Student: The target is a DUF559 domain-containing protein from Sinomonas, possibly just one domain of it.

Its sequence: MTTLLRTVADCARILPFEQAVVIGDSALQRGVDLGALGDAVRGGTPRGRRKALTVLESLEPATESVGESRTRLLLKRLGFESPAAQFELSTPAGAFRADFAWPELMVIVEFDGDGKYRNHGPAADVLAAERRRESLLMEQGWVLVRLRWADLDRPAEVRRRIEAAIATAARRIA

The starting minibinder: MDIDELIEKLDEAFLKEVRKFFKKPKNKEDVYVIIEKIDKFRNAGDDIEKKLKYLKKLKKFIKKI

Predicted structure:
């Protein structure tokens, strides 16, 4: 068993839940085996074992950023059904990938970190591409909710926005 | 203060610094660095000088990002 594997298992026992999930998601992306991680938790000290196993149940290796990990956990904490992560969808203009989707509801949730708008480079080209993508998704009937870092600390506002998106999508289907 | 008590205080200080990392927006490359630093601190075991060294390195890293 690698020392890294044991270190991640120990983090799942002792760190706050969200931090442990962020670490665990990142470790899985680096090739740490989830089964081996579970074995390390079960074979180690009983202190924090139940919490660590709950952390492991919450891991999603498809998550591509810290913001996405936090968004996923927020949606679960708010009581929403687990969305499909990194959901692939097709439009007449091509295939797209959404951070999170409830396809049966036609709702997409995306985390949009501040970093892509800080640079002086081709930010205008990025924004134009995002508007075009958003227009194409809306033409297919999707309702898009875009969350930023500050939103993750406002759970009541996030709930309200997602509930409104679900209602909007439902009216389109009705 | 005995050695075990000093080790506990170093462990608490290190975990407090790790929590500071998670208060700010982070990319996943920085998360990989944090995992490596936690691993090195853990592997120091009861070596107080190594634990103090790695705590100082973590504090320096957190100030830079």
């Amino acid at each position: 068993m690698t020392t890294l594997l044991r270190t991640v298992a120990d983090c799942a026992r002792i760190l706050p839940f969200e931090q442990a999930v962020v670490i665990g998601d990142s470790a899985l992306q680096r090739g740490v085996d989830l089964g081996a991680l579970g074995d390390a938790v079960r074979g180690g000290t009983p202190r924090g074992r139940r919490k660590a196993l709950t952390v492991l149940e919450s891991l999603e290796p498809a998550t591509e950023s810290v913001g996405e990990s936090r968004t996923r956990l927020l949606l679960k904490r708010l009581g929403f059904e687990s969305p499909a992560a990194q959901f692939e969808l097709s439009t007449p203009a091509g295939a797209f990938r959404a951070d999170f989707a409830w396809p049966e509801l036609m709702v997409i949730v995306e985390f949009d970190g501040d970093g892509k708008y800080r640079n002086h480079g081709p930010a205008a080209d990025v924004l134009a591409a995002e508007r075009r993508r958003e227009s194409l998704l809306m033409e297919q009937g999707w309702v898009l909710v875009r969350l930023r870092w500050a939103d993750l600390d406002r759970p009541a506002e996030v709930r309200r926005r997602i509930e409104a998106a679900i209602a909007t999508a439902a009216r389109r289907i009705a | 203060m005995d050695i075990d008590e000093l080790i506990e205080k170093l462990d608490e200080a290190f975990l407090k610094e790790v929590r500071k990392f998670f208060k700010k927006p982070k990319n996943k490359e920085d998360v990989y660095v944090i995992i490596e630093k936690i691993d090195k601190f853990r592997n120091a075991g009861d070596d107080i000088e190594k634990k103090l060294k790695y705590l100082k390195k973590l504090k320096k890293f957190i100030k830079k990002i």

Tutor: All structures and binding outcomes here are predictions, with no measurements behind them.

Student: The binder's D39, in its second helix, hydrogen-bonds to and rests against the target's T3 and T7. Is binding lost with D39V?

Tutor: Yes, predicted binding declines. No reliable binding arrangement emerges, perhaps because valine cannot hydrogen-bond to those threonines. D39 stays.

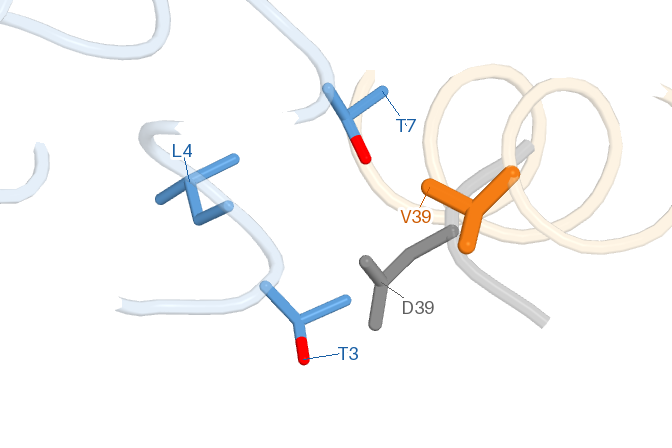
D39V beside target T3, L4 and T7, with the old side chain gray, the new one orange and target residues blue. The close-ups each come from a single predicted structure, whose polar contacts are dashed; the text goes by what most predictions agree on, which may be fewer bonds.

Student: K28, in the same binder helix, only grazes the target's Q29 and E64. Does K28M bind more tightly or more loosely?

Tutor: Much more tightly, the predictions say, making this the best design so far. Methionine lies against the target's S26, E64 and S65. Its flexible, uncharged chain probably settles on a surface that lysine leaves unused.

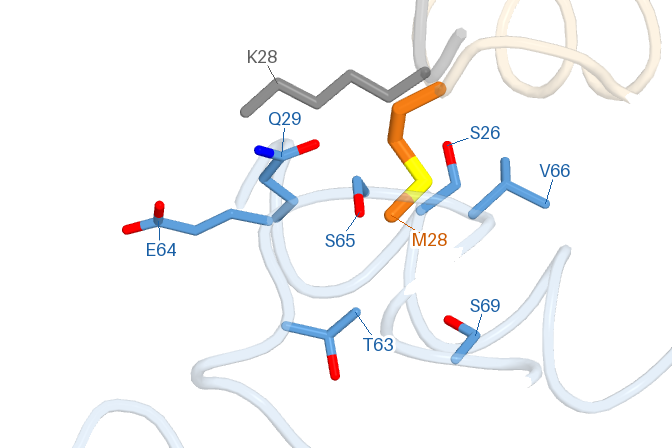
K28M with target S26, Q29, E64 and S65.

Student: The binder's Y32 now touches the target's L4 and R30. Is this design improved by Y32E?

Tutor: It appears not; predicted binding worsens sharply. Glutamate forms a salt bridge with R30 but loses L4, suggesting that the ring's packing is worth more than a charge pair.

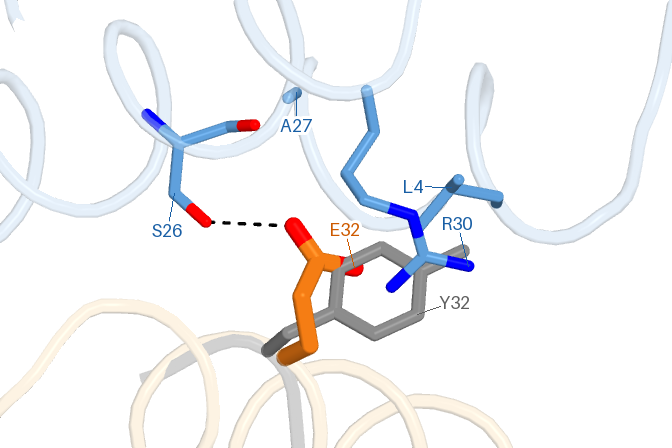
Y32E with target L4 and R30.

Student: V31 of the binder sits against the target's V22, I23 and S26. Were it to carry V31F, how would it fare?

Tutor: Likely far worse than the best design so far. The complex cannot be modelled with confidence, and I suspect the ring is too bulky for this spot.

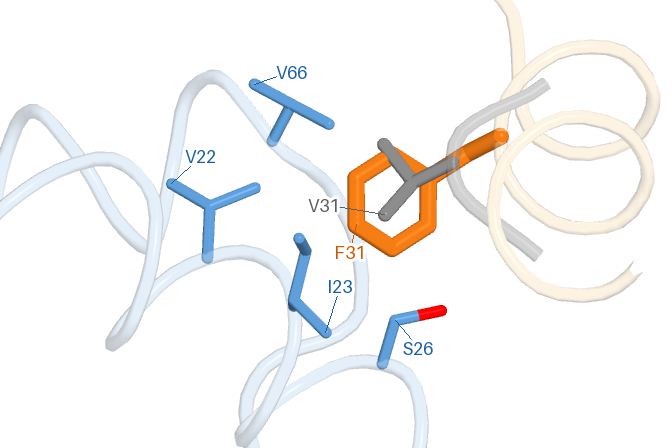
V31F with target V22, I23 and S26.

Student: The binder's E29 only brushes the target's R30. Suppose E29Y were introduced. What would happen to binding?

Tutor: It would probably weaken. Tyrosine also makes little contact with R30, and the binder's D39 loses touch with target L4. A lost attraction to arginine may matter, but the contacts give no clear explanation.

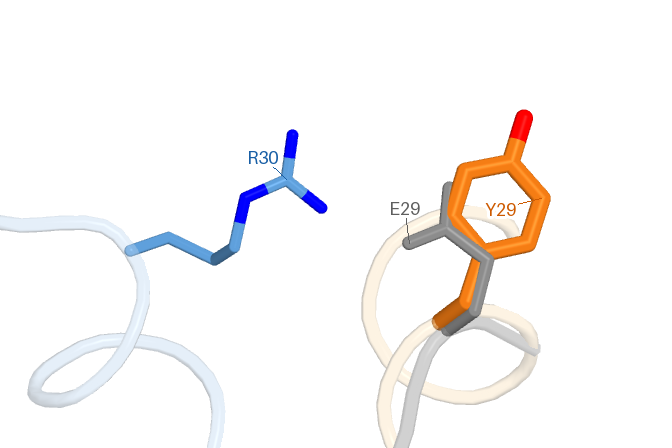
E29Y near target R30.

Student: R42, further along that binder helix, forms a salt bridge with the target's D10, touches and hydrogen-bonds to T7, and lies near the like-charged R6. Is binding lost with R42L?

Tutor: Yes, it is predicted to decline. Leucine touches D10 but offers neither charge nor hydrogen bond, which presumably outweighs any relief from R6's repulsion.

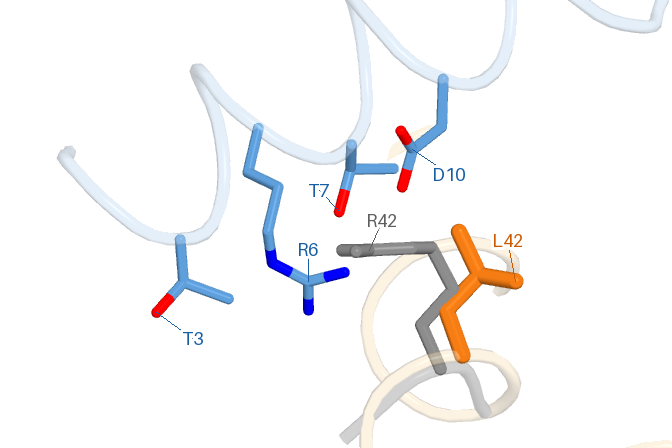
R42L with target R6, T7 and D10.

Student: With arginine still there, pairing with D10, does the replacement R42H tighten or loosen binding?

Tutor: It loosens predicted binding greatly, leaving no trustworthy docking. Histidine is shorter and mostly neutral, so it probably cannot sustain the salt bridge.

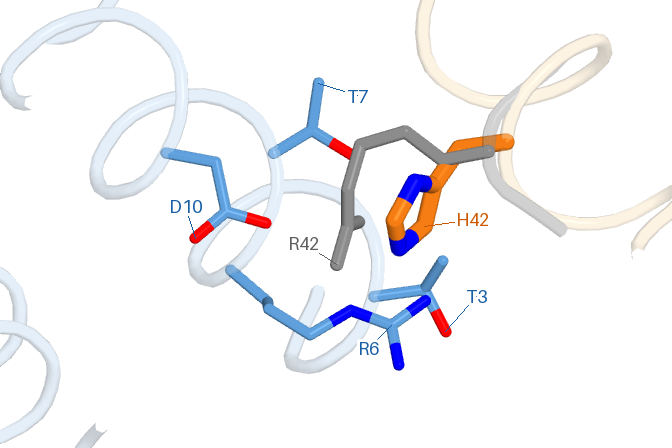
R42H with target R6, T7 and D10.

Student: Back at the binder's V31, against target V22, I23 and S26, is the design improved by V31M?

Tutor: It appears not; predicted binding is much worse, with no dependable arrangement. Flexible methionine fares like rigid phenylalanine, which suggests there is room only for something small.

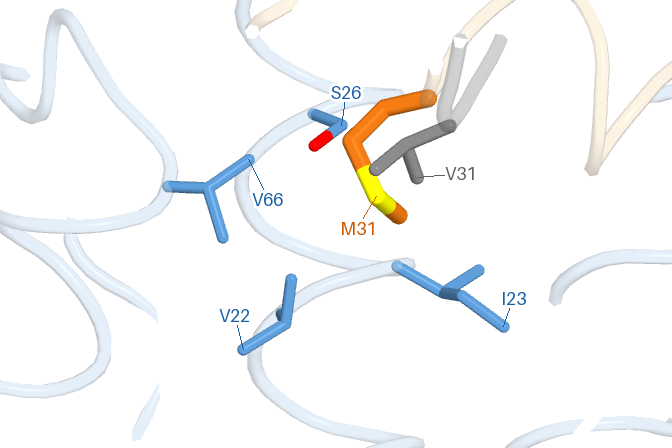
V31M with target V22, I23 and S26.

Student: P25, in the loop between the binder's helices, rests on the target's W149. How would a candidate carrying P25K fare?

Tutor: Likely better, and it becomes the best design so far. Lysine keeps the W149 contact and adds a salt bridge to target D114, though binder Y32 slips off L4. The new bridge may help, as may freeing the loop from proline's rigidity.

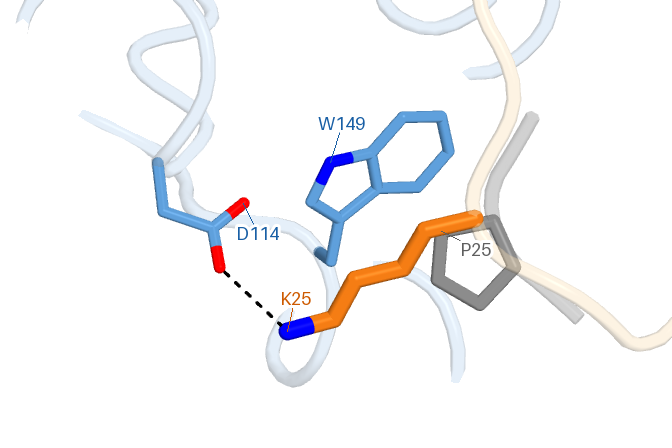
P25K with target D114 and W149.

Student: The binder's D39 hydrogen-bonds to target T3 and T7 and also touches L4. Suppose D39E were introduced?

Tutor: Binding would probably weaken greatly. Glutamate still touches both threonines, but trades those hydrogen bonds for one to L4's backbone. The charge is unchanged, so aspartate's shorter reach seems to matter.

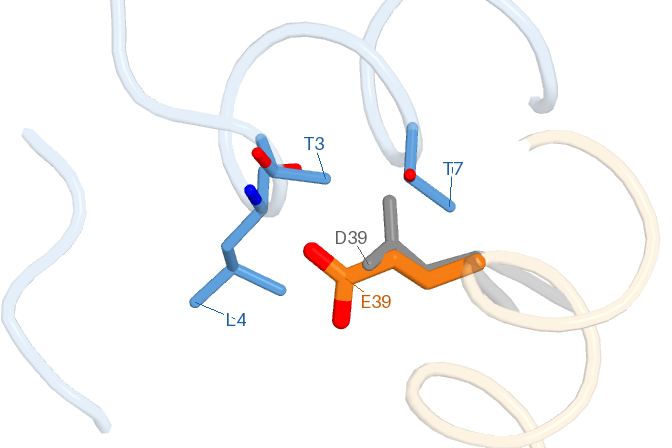
D39E with target T3, L4 and T7.

Student: I35, in the binder's second helix, nestles against the target's L4 and I23. Is binding lost with I35M?

Tutor: Yes, predicted binding falls steeply, even though methionine keeps both contacts and reaches S26 and A27. The contacts don't explain this; perhaps a long, unbranched chain fits less snugly.

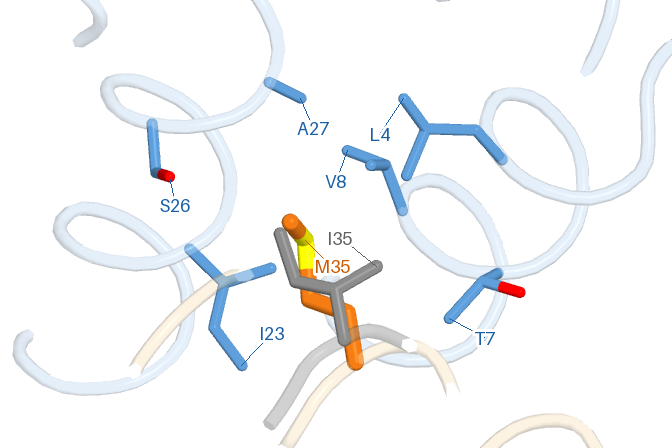
I35M with target L4, I23, S26 and A27.

Student: The binder's K25 pairs with target D114 and leans on W149. Does K25E bind more tightly or more loosely?

Tutor: More tightly in the predictions, so it is now the best design so far. Glutamate touches the target's F111, G113 and W149 and hydrogen-bonds to D114's backbone, despite their like charges. Since both charges improve on proline, the salt bridge looks dispensable; packing and loop freedom may count for more.

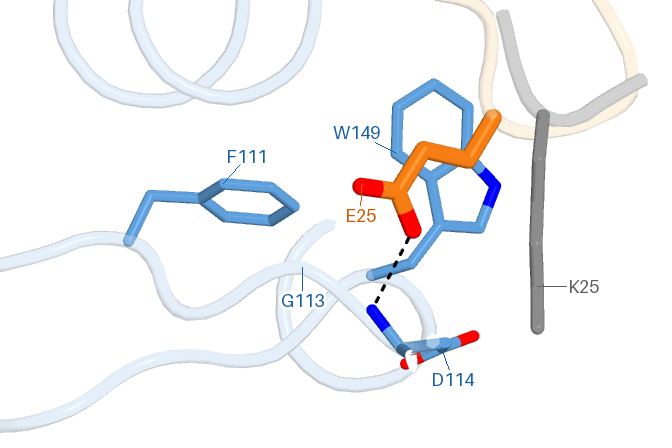
K25E with target F111, G113, D114 and W149.

Student: The binder's Y32 again touches both L4 and R30 on the target. Is the design improved by Y32F?

Tutor: It appears so in the predictions, and this replacement is carried forward. Phenylalanine keeps both contacts, and a backbone hydrogen bond forms with target S26. Elsewhere, binder F22 reaches V66, K23 gains a backbone hydrogen bond with W149, and E25 trades its bond to D114 for one to S65. The ring seems sufficient, and dropping the hydroxyl may let the binder settle more closely.

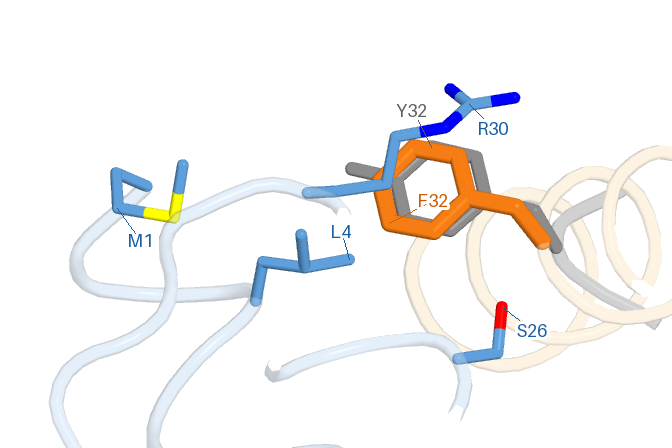
Y32F with target L4, S26 and R30.

Student: K26, in the binder's loop, shares a backbone-to-backbone hydrogen bond with the target's V66. How would K26M fare?

Tutor: Likely on par with the best design so far, so K26 stays. Methionine touches V66 and W149, but the new contacts of binder F22, K23 and E25 disappear as E25 meets target K116. Gains and losses may cancel.

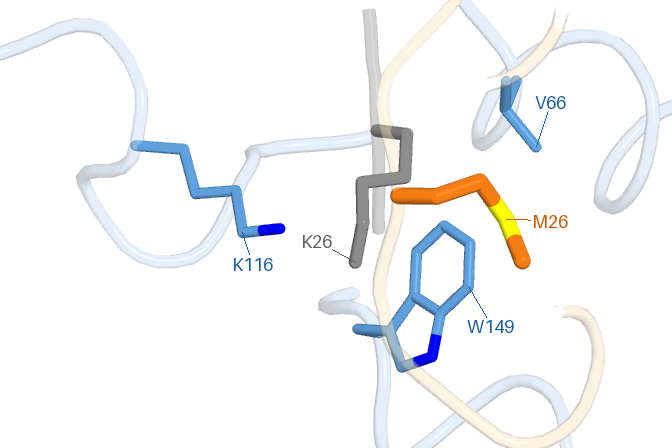
K26M with target V66, K116 and W149.

Student: The binder's R42 lies against target R6 and T7 and still pairs with D10. What would R42A do to binding?

Tutor: It would probably weaken it severely. Alanine makes no lasting contact with the target. Every replacement tried here gives up arginine's reach and reliable charge, which is the likely common cause.

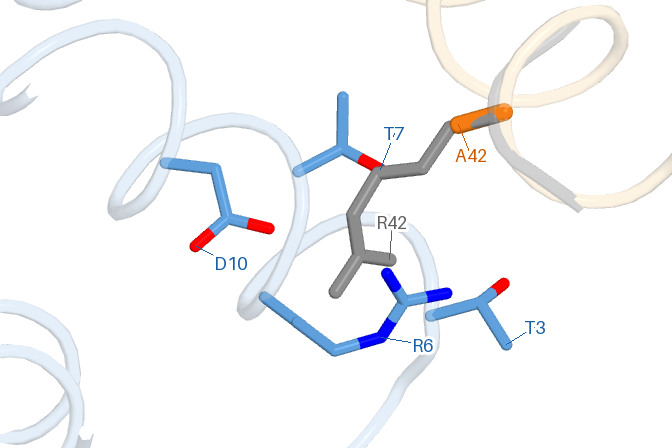
R42A with target R6, T7 and D10.

Student: V18, in the binder's first helix, has no persistent target contact in this design. Is binding lost with V18A?

Tutor: No, predicted binding is preserved, though without a gain V18 stays. Alanine makes no steady contact either, so this position probably contributes little directly.

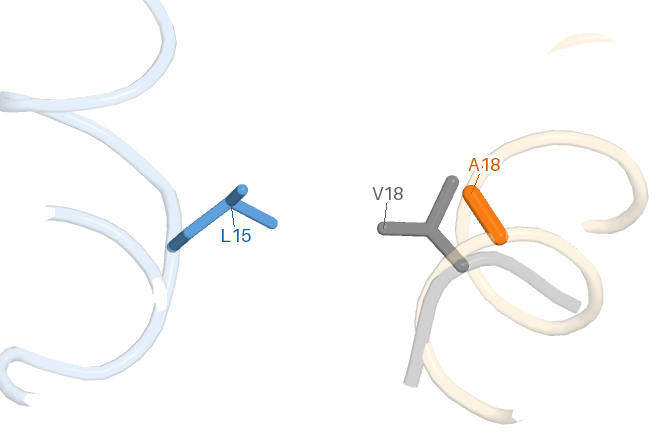
V18A near target L15.

Student: The binder's I35 now touches target L4, I23 and A27. Does I35L bind more tightly or more loosely?

Tutor: Neither; it is predicted to bind about as well, and I35 remains. Leucine keeps those contacts and adds V8, while binder M28 and F32 lose their backbone hydrogen bonds with S26. Either branched side chain seems to suit this hydrophobic patch.

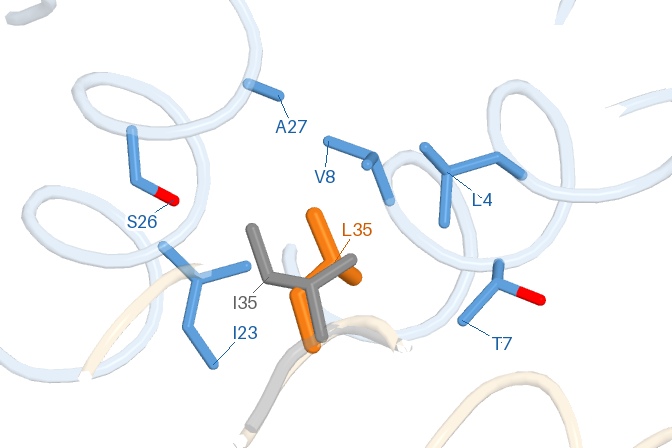
I35L with target L4, V8, I23 and A27.

Student: The binder's M28 spans target V22, S26, Q29, T63, E64 and S65, and has a backbone hydrogen bond with S26. Is the design improved by M28I?

Tutor: It appears not; predicted binding hardly changes, so M28 stays. Isoleucine covers less, touching S26 and E64, but keeps the S26 bond and adds a backbone-to-backbone bond with E64. Nonpolar contact with those two residues may be enough.

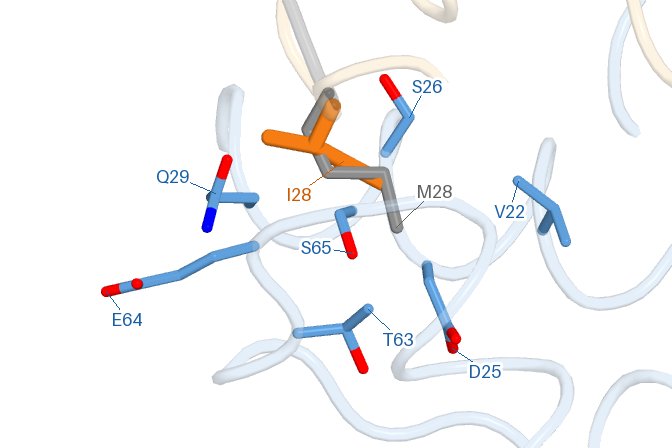
M28I with target S26, Q29, E64 and S65.

Student: Which design is best overall?

Tutor: The one carrying P25E, K28M and Y32F. It is predicted to bind far better than the start, with a confidently modelled interface.

Its sequence: MDIDELIEKLDEAFLKEVRKFFKKEKNMEDVFVIIEKIDKFRNAGDDIEKKLKYLKKLKKFIKKI

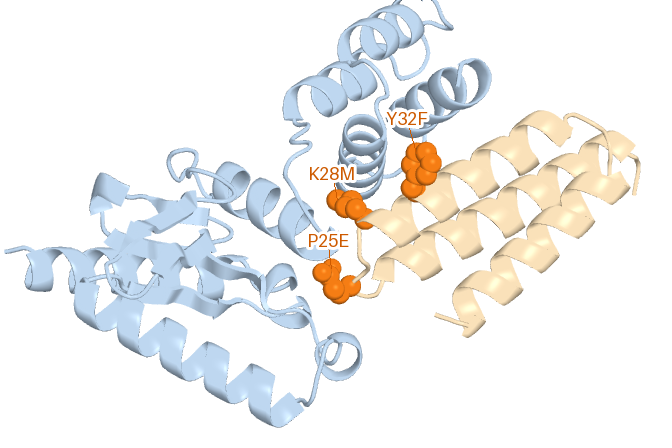
The final complex, with the target pale blue, the binder pale orange and side chains that differ from the start as orange spheres.

Student: What does this target want from a binder?

Tutor: The predictions favor a helix with closely fitted nonpolar side chains: methionine or isoleucine at binder position 28 against target S26 and E64, a small valine at 31 against V22 and I23, phenylalanine at 32 between L4 and R30, and isoleucine or leucine at 35 against L4 and I23. Binder F22 and I38 add packing, though no candidate tests them.

Further along the helix, they favor two polar anchors: aspartate at 39 for the target's T3 and T7, and arginine at 42 for D10. In the binder's loop, glutamate does best of the residues tried at 25, beside target F111 and W149.

They disfavor larger side chains at 31, tyrosine at 29, glutamate at 32, methionine at 35 and every replacement tried at either anchor. An extra contact or salt bridge does not by itself mean better predicted binding.